# Swapping side chains on a minibinder for a Halomonas head-tail connector protein

Our target was a head-tail connector protein from Halomonas.

Target sequence: MLDLEIIKQQCRIEPDESDEDQLLETYSNAARRYVENYTDRSLFETPEAALLSGAESPLVLDDDITTAMLVYIAYRFEDRQGEKPLPPAVNEILWPYRRLGV

Starting binder sequence: SIEEAIEAILRAFRNTGLNELAKEEVYFAGKLYTFYIEFDENGFVEFSVIDEDGEERAALFKAKSKKEAEETVEELLKVLLKKLQ

Every structure and outcome here was computed, with binding effects predicted from modelled interfaces rather than measured.

## p.Ala59Tyr and p.Lys83Phe

Together, p.Ala59Tyr and p.Lys83Phe appeared highly detrimental to predicted binding. In the parent sequence, Ala59 on binder strand 4 had grazed target Pro47, Ala50, Leu51 and Pro58, while Lys83 on helix 2 rested against target Leu52. The candidate could not be placed reliably. Perhaps tyrosine was too bulky, but either swap could have been responsible.

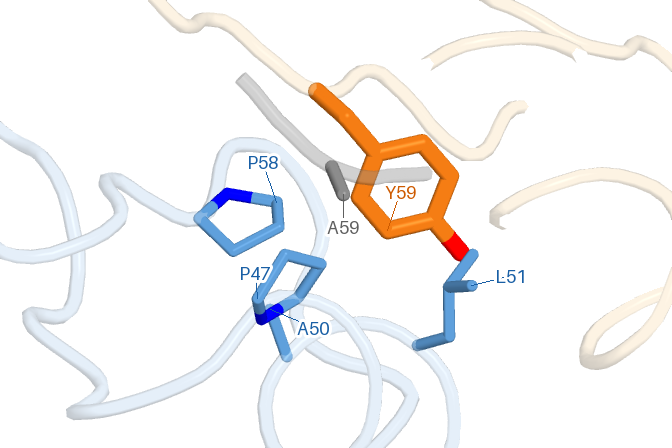
Binder p.Ala59Tyr near target Pro47, Ala50, Leu51 and Pro58, with the old side chain gray, the new one orange and target residues blue. Each close-up shows one of several predicted models, with close polar atoms joined by dashes; only those that persist from model to model count as bonds in the text.

## p.Asp40Leu and p.Leu80Gln

I'd call p.Asp40Leu with p.Leu80Gln a heavy loser for predicted binding. Binder position 40, on strand 2, stayed clear of the target. On helix 2, Leu80 had packed against target Leu51, which glutamine only brushed. New contacts elsewhere, including a hydrogen bond from binder Lys62 to target Tyr97, did not compensate. I suspected the polar amide was a poor partner for leucine.

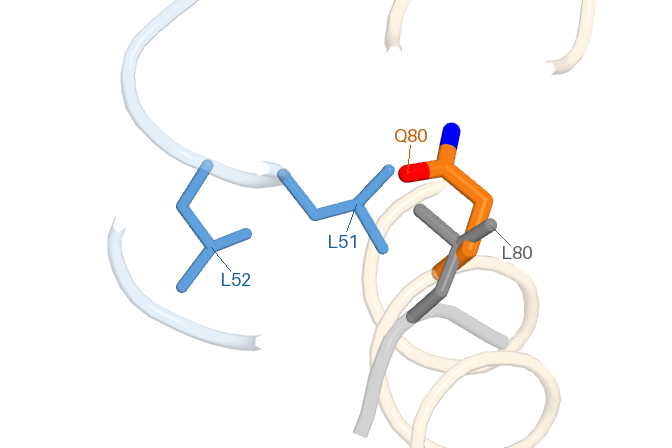
Binder p.Leu80Gln beside target Leu51 and Leu52.

## p.Arg57Lys and p.Leu76His

Next came p.Arg57Lys with p.Leu76His, whose modelled binding was much weaker than that of the parent sequence. Arg57 on binder strand 4 had leaned on target Leu51, and Leu76 on helix 2 had nestled against target Pro47, Glu48 and Leu51. No dependable arrangement emerged. The first swap kept its charge, so the polar histidine ring seemed the likelier cause.

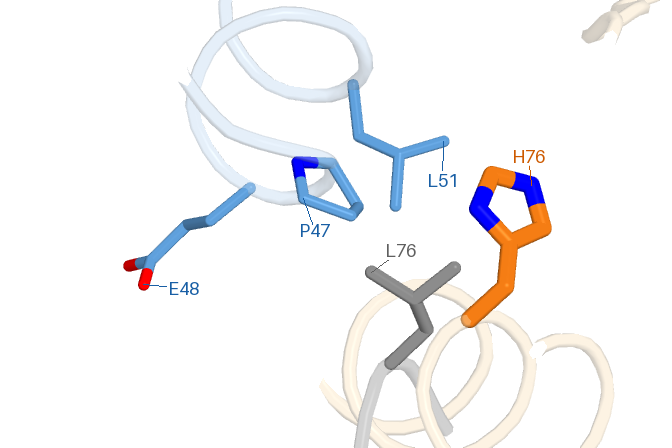
Binder p.Leu76His with target Pro47, Glu48 and Leu51.

## p.Ala59Asn and p.Leu76Ile

Here was the call for p.Ala59Asn with p.Leu76Ile: predicted binding was sharply down. The model found no convincing fit. Asparagine added size and polarity where binder Ala59 had skimmed a largely nonpolar surface. Isoleucine kept position 76 hydrophobic, but its branch near the backbone might have disturbed the packing on target Pro47, Glu48 and Leu51.

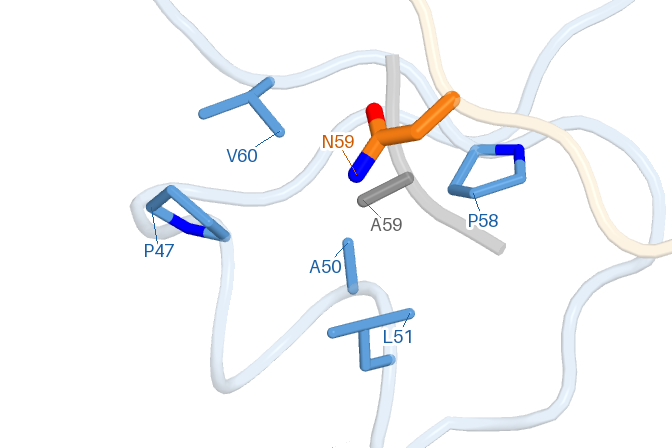
Binder p.Ala59Asn among target Pro47, Ala50, Leu51, Pro58 and Val60.

## p.Ala59Gln and p.Leu80Tyr

The computed binding call for p.Ala59Gln with p.Leu80Tyr was a large loss. Both swaps enlarged binder side chains that had sat by target Leu51, and the binder's position became uncertain. Crowding was a plausible explanation, though I couldn't assign it to either swap.

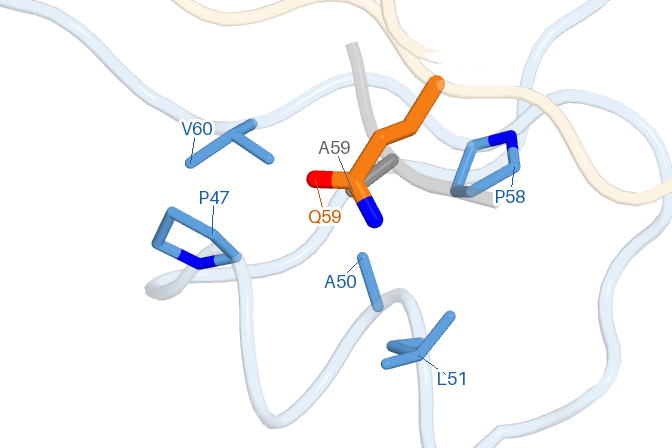
Binder p.Ala59Gln near target Pro47, Ala50, Leu51, Pro58 and Val60.

## p.Phe44Met and p.Phe47Val

The pair p.Phe44Met and p.Phe47Val appeared detrimental to predicted binding. Both sat on binder strand 3. Phe44 had covered target Pro96 and Tyr97, whereas methionine held only Tyr97. Binder Phe47 had packed against target Leu51, which the shorter valine scarcely reached. Thinner hydrophobic contact at either site could have explained the decline.

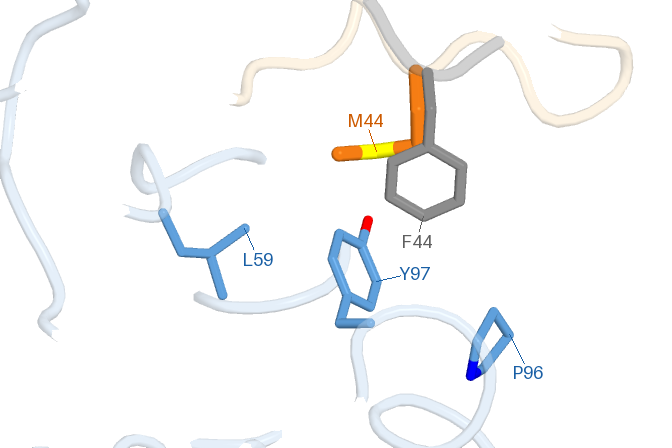
Binder p.Phe44Met with target Leu59, Pro96 and Tyr97.

## p.Asn42Tyr

I'd call p.Asn42Tyr neutral for predicted binding. Neither asparagine nor tyrosine at this binder loop position kept in touch with the target, so the ring apparently added nothing useful. The parent sequence stayed unchanged.

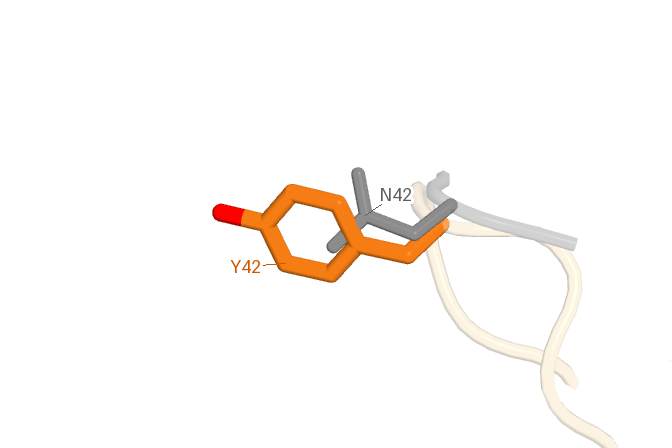
Binder p.Asn42Tyr, with no target residue close enough to draw.

## p.Leu60Met and p.Lys83Gly

For p.Leu60Met with p.Lys83Gly, modelled binding was far weaker than that of the parent sequence. Leu60 on binder strand 4 had made backbone hydrogen bonds with target Pro58 and Val60 while its side chain lay against target Arg41 and Leu59. Methionine kept the bonds but lost the packing. Glycine, which also tends to destabilize helices, gave up position 83's contact with target Leu52, and binder Lys62 stopped packing on target Tyr97. Backbone pairing alone seemed insufficient.

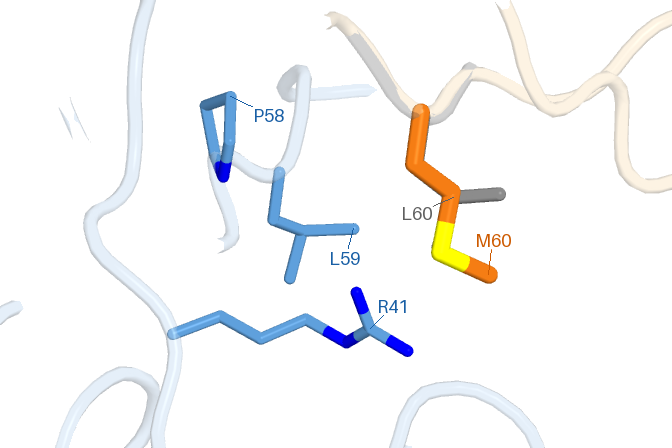
Binder p.Leu60Met beside target Arg41, Pro58 and Leu59.

## p.Leu76Glu

Here was the call for p.Leu76Glu alone: predicted binding was steeply down. The candidate had no reliable placement, and this time a single swap was responsible. Binder Leu76 had lain against target Pro47, Glu48 and Leu51. Glutamate probably suffered from both burying a charge against nonpolar groups and approaching the like-charged Glu48.

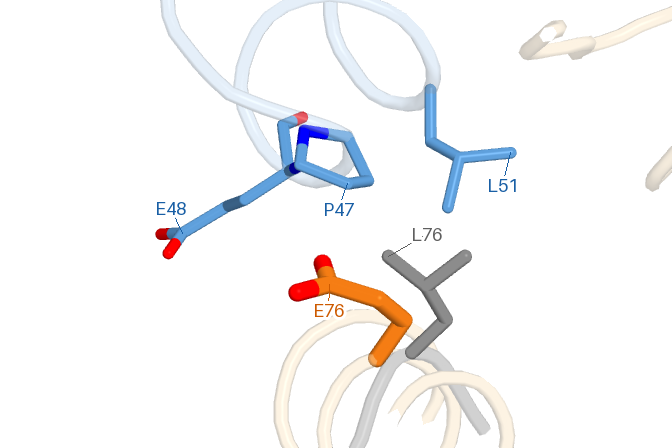
Binder p.Leu76Glu with target Pro47, Glu48 and Leu51.

## p.Ala58Leu

The computed binding call for p.Ala58Leu was a loss. Like alanine, leucine at this strand 4 position packed against target Pro58. However, nearby binder Leu60 lost its backbone hydrogen bond to that proline and its packing on target Leu59. I inferred that the extra bulk had pushed the paired strands apart.

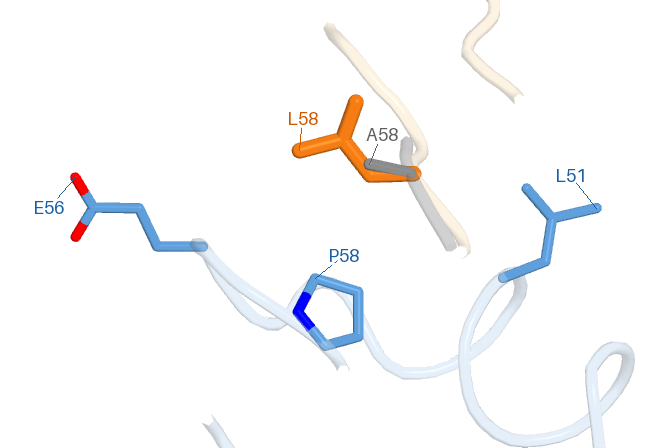
Binder p.Ala58Leu near target Leu51, Glu56 and Pro58.

## p.Phe44Leu and p.Ala58Val

Combined, p.Phe44Leu and p.Ala58Val appeared detrimental to predicted binding. Binder Leu44 did not maintain phenylalanine's contacts with target Pro96 and Tyr97. Val58 still met target Pro58, but binder Leu60 again lost its backbone bond to that residue, although binder Lys62 gained a hydrogen bond to target Tyr97. The echo of the previous candidate suggested crowding at 58, without clearing the other swap.

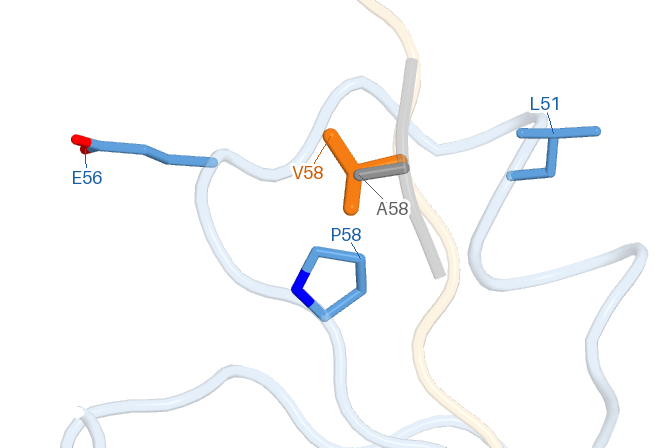
Binder p.Ala58Val near target Leu51, Glu56 and Pro58.

## p.Lys62Ile and p.Leu76Glu

I'd call p.Lys62Ile with p.Leu76Glu a severe loser for predicted binding. Lys62 on binder strand 4 had formed a salt bridge with target Asp64 and packed against target Tyr97, and isoleucine could not supply that charge. No trustworthy complex emerged, but p.Leu76Glu had done as much alone, so we learned little about position 62.

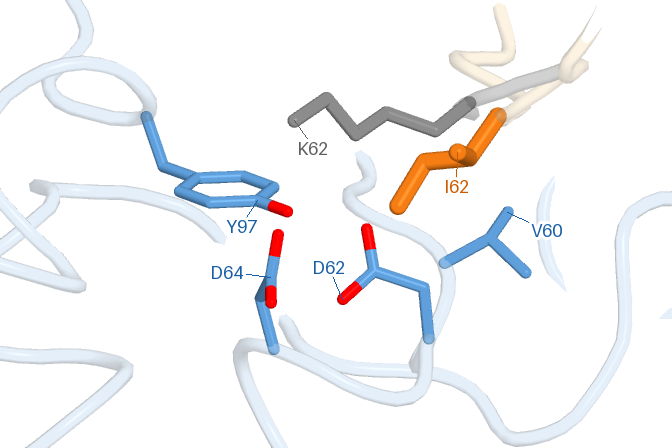
Binder p.Lys62Ile, laid onto the earlier design's pose, with target Val60, Asp62, Asp64 and Tyr97.

## p.Ala58Ser

With p.Ala58Ser, modelled binding was stronger than that of the parent sequence. Binder Ala58 had packed against target Pro58, while serine lightly touched target Ala50, Leu51, Ala55, Glu56 and Pro58. A small polar group may have suited this loop edge without the crowding suspected for leucine and valine, though the faint contacts did not fully explain the gain. This candidate became the parent sequence.

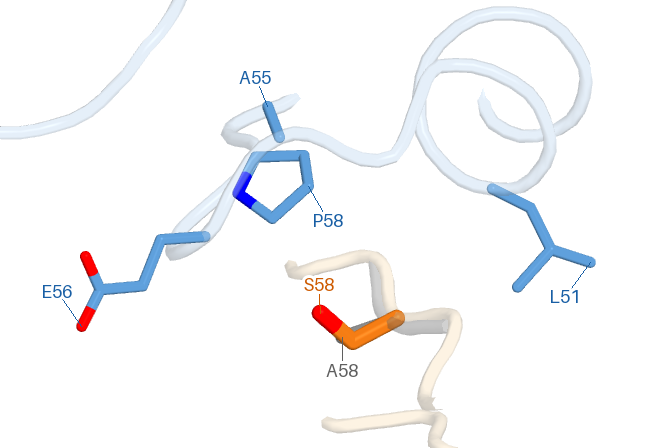
Binder p.Ala58Ser with target Leu51, Ala55, Glu56 and Pro58.

## p.Phe47Tyr and p.Leu76Met

Here was the call for p.Phe47Tyr with p.Leu76Met: predicted binding was far down. Binder Tyr47 kept phenylalanine's contact with target Leu51. Met76 retained target Pro47 and Leu51 but let go of Glu48. Binder Ala59, which packed against target Leu51 in the new parent sequence, lost that contact, while binder Val79 picked up target Leu52. Even conservative swaps seemed to unsettle this cluster, though neither was tested alone.

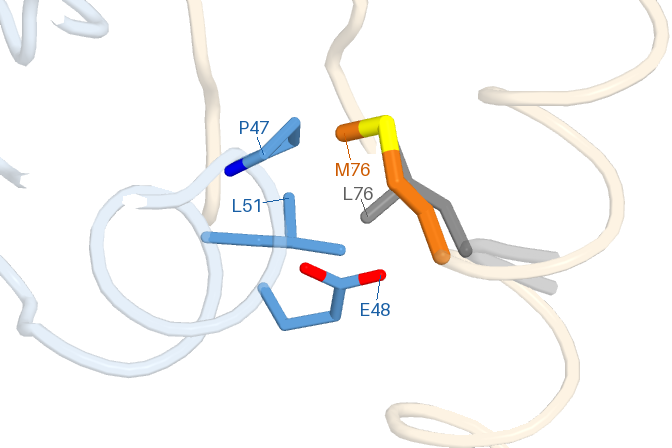
Binder p.Leu76Met beside target Pro47, Glu48 and Leu51.

## p.Ala59Tyr

The computed binding call for p.Ala59Tyr on its own was a large loss. Binder Ala59 had fitted against target Leu51, and with tyrosine the model could not settle on a complex. This isolated a swap from our first candidate. Limited room was the simplest inference, consistent with the candidates carrying asparagine and glutamine there.

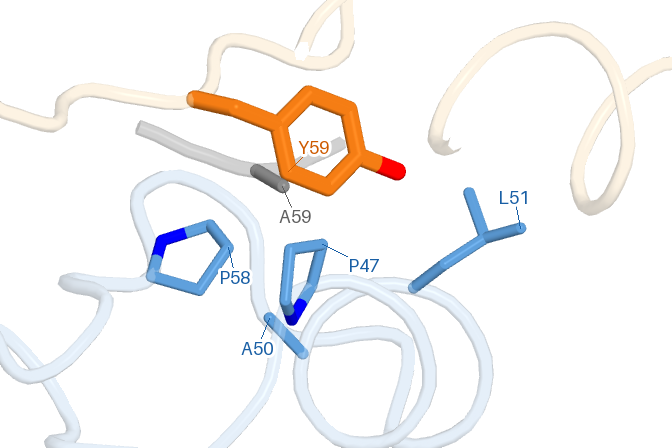
Binder p.Ala59Tyr among target Pro47, Ala50, Leu51 and Pro58.

## p.Ala59Ile and p.Leu76Tyr

Together, p.Ala59Ile and p.Leu76Tyr appeared strongly detrimental to predicted binding. Both binder positions had packed against target Leu51, both grew larger, and the binding arrangement became doubtful. Isoleucine's hydrophobicity did not rescue the pair, which fitted the idea that shape mattered here, although either swap might have sufficed.

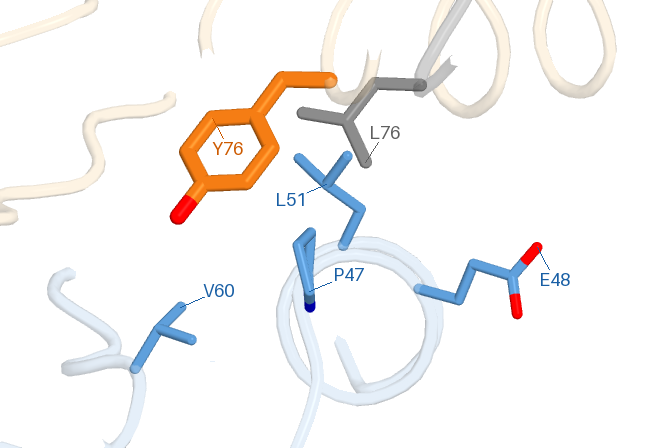
Binder p.Leu76Tyr with target Pro47, Glu48, Leu51 and Val60.

## p.Ala5Phe and p.Ala8Lys

I'd call p.Ala5Phe with p.Ala8Lys a winner for predicted binding. Both sat on binder helix 1, and neither made lasting contact with the target before or after, so the contacts did not explain the result. An effect on the binder's own fold was conceivable. Both swaps joined Ser58 in the parent sequence.

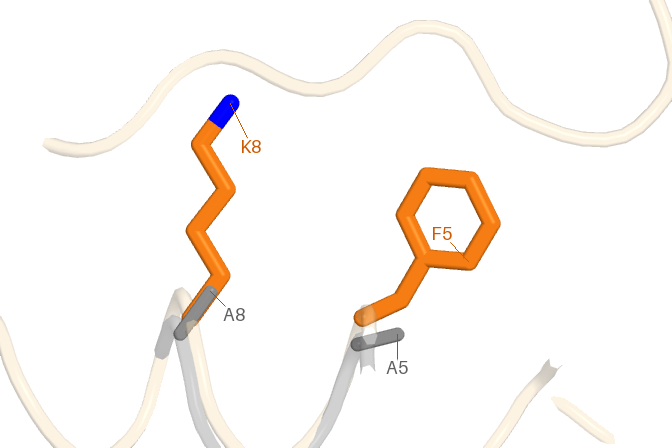
Binder p.Ala5Phe and p.Ala8Lys, with no target residue near enough to draw.

## p.Phe44Leu and p.Glu75Arg

For p.Phe44Leu with p.Glu75Arg, modelled binding was stronger than that of the parent sequence. This time binder Leu44 preserved the packing on target Pro96 and Tyr97. On helix 2, Glu75 had only grazed target Glu48, whereas arginine packed against it and formed a salt bridge.

Elsewhere, binder Asn42 met target Pro96, binder Lys62 packed against target Asp62, and binder Arg57 hydrogen-bonded to the backbone of target Leu52. Replacing a like charge with an opposite one was an appealing explanation, but no candidate isolated it. Both swaps were kept.

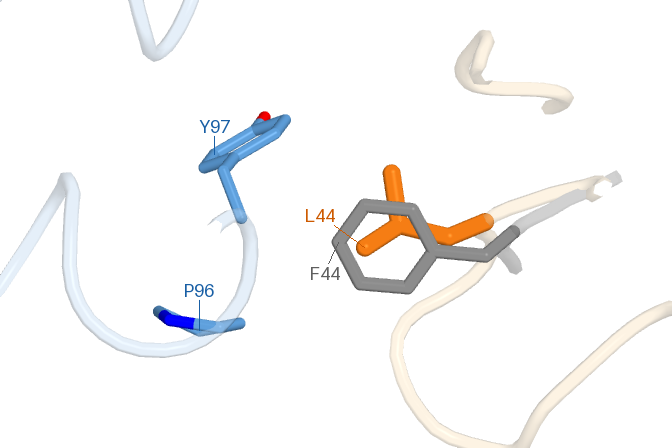
Binder p.Phe44Leu beside target Pro96 and Tyr97.

## The resulting binder

That last candidate was the best overall, carrying p.Ala5Phe, p.Ala8Lys, p.Phe44Leu, p.Ala58Ser and p.Glu75Arg. Its predicted binding was far better than the starting design's, and its interface was modelled with confidence.

Final binder sequence: SIEEFIEKILRAFRNTGLNELAKEEVYFAGKLYTFYIEFDENGLVEFSVIDEDGEERSALFKAKSKKEAEETVERLLKVLLKKLQ

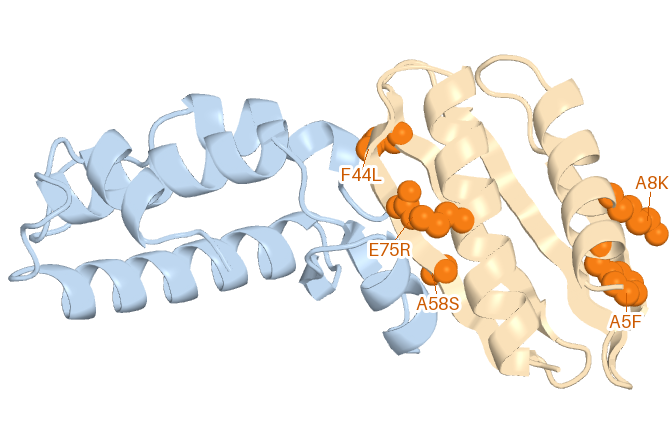
The whole final complex, with the target pale blue, the binder pale orange and the side chains that differ from the start as orange spheres.

## What this target wanted

The predictions favored a close hydrophobic fit around target Pro47, Leu51 and Leu52. Binder Phe47, Ala59, Leu76 and Leu80 gathered around Leu51, Phe61 and Thr72 met Pro47, and Val79 and Lys83 covered Leu52. The firmest lessons were to keep alanine at binder position 59 and leucine at 76. Every candidate that changed either fared much worse, although only Tyr59 and Glu76 were tested alone.

Along binder strand 4, the models favored backbone pairing with target Pro58 and Val60, supported by Leu60 packing against target Arg41 and Leu59. Binder position 58 did best with small, polar serine. At position 44, phenylalanine or leucine could cover target Pro96 and Tyr97, though leucine did so in only one of its two settings.

Around that core, the best prediction paired positive binder side chains with target acids, Lys62 with Asp64 and Arg75 with Glu48, though neither pair's contribution was isolated. The things to avoid, by these predictions, were bulk at binder positions 58 and 59, negative charge at 76, and swaps that thinned the packing on target Leu51.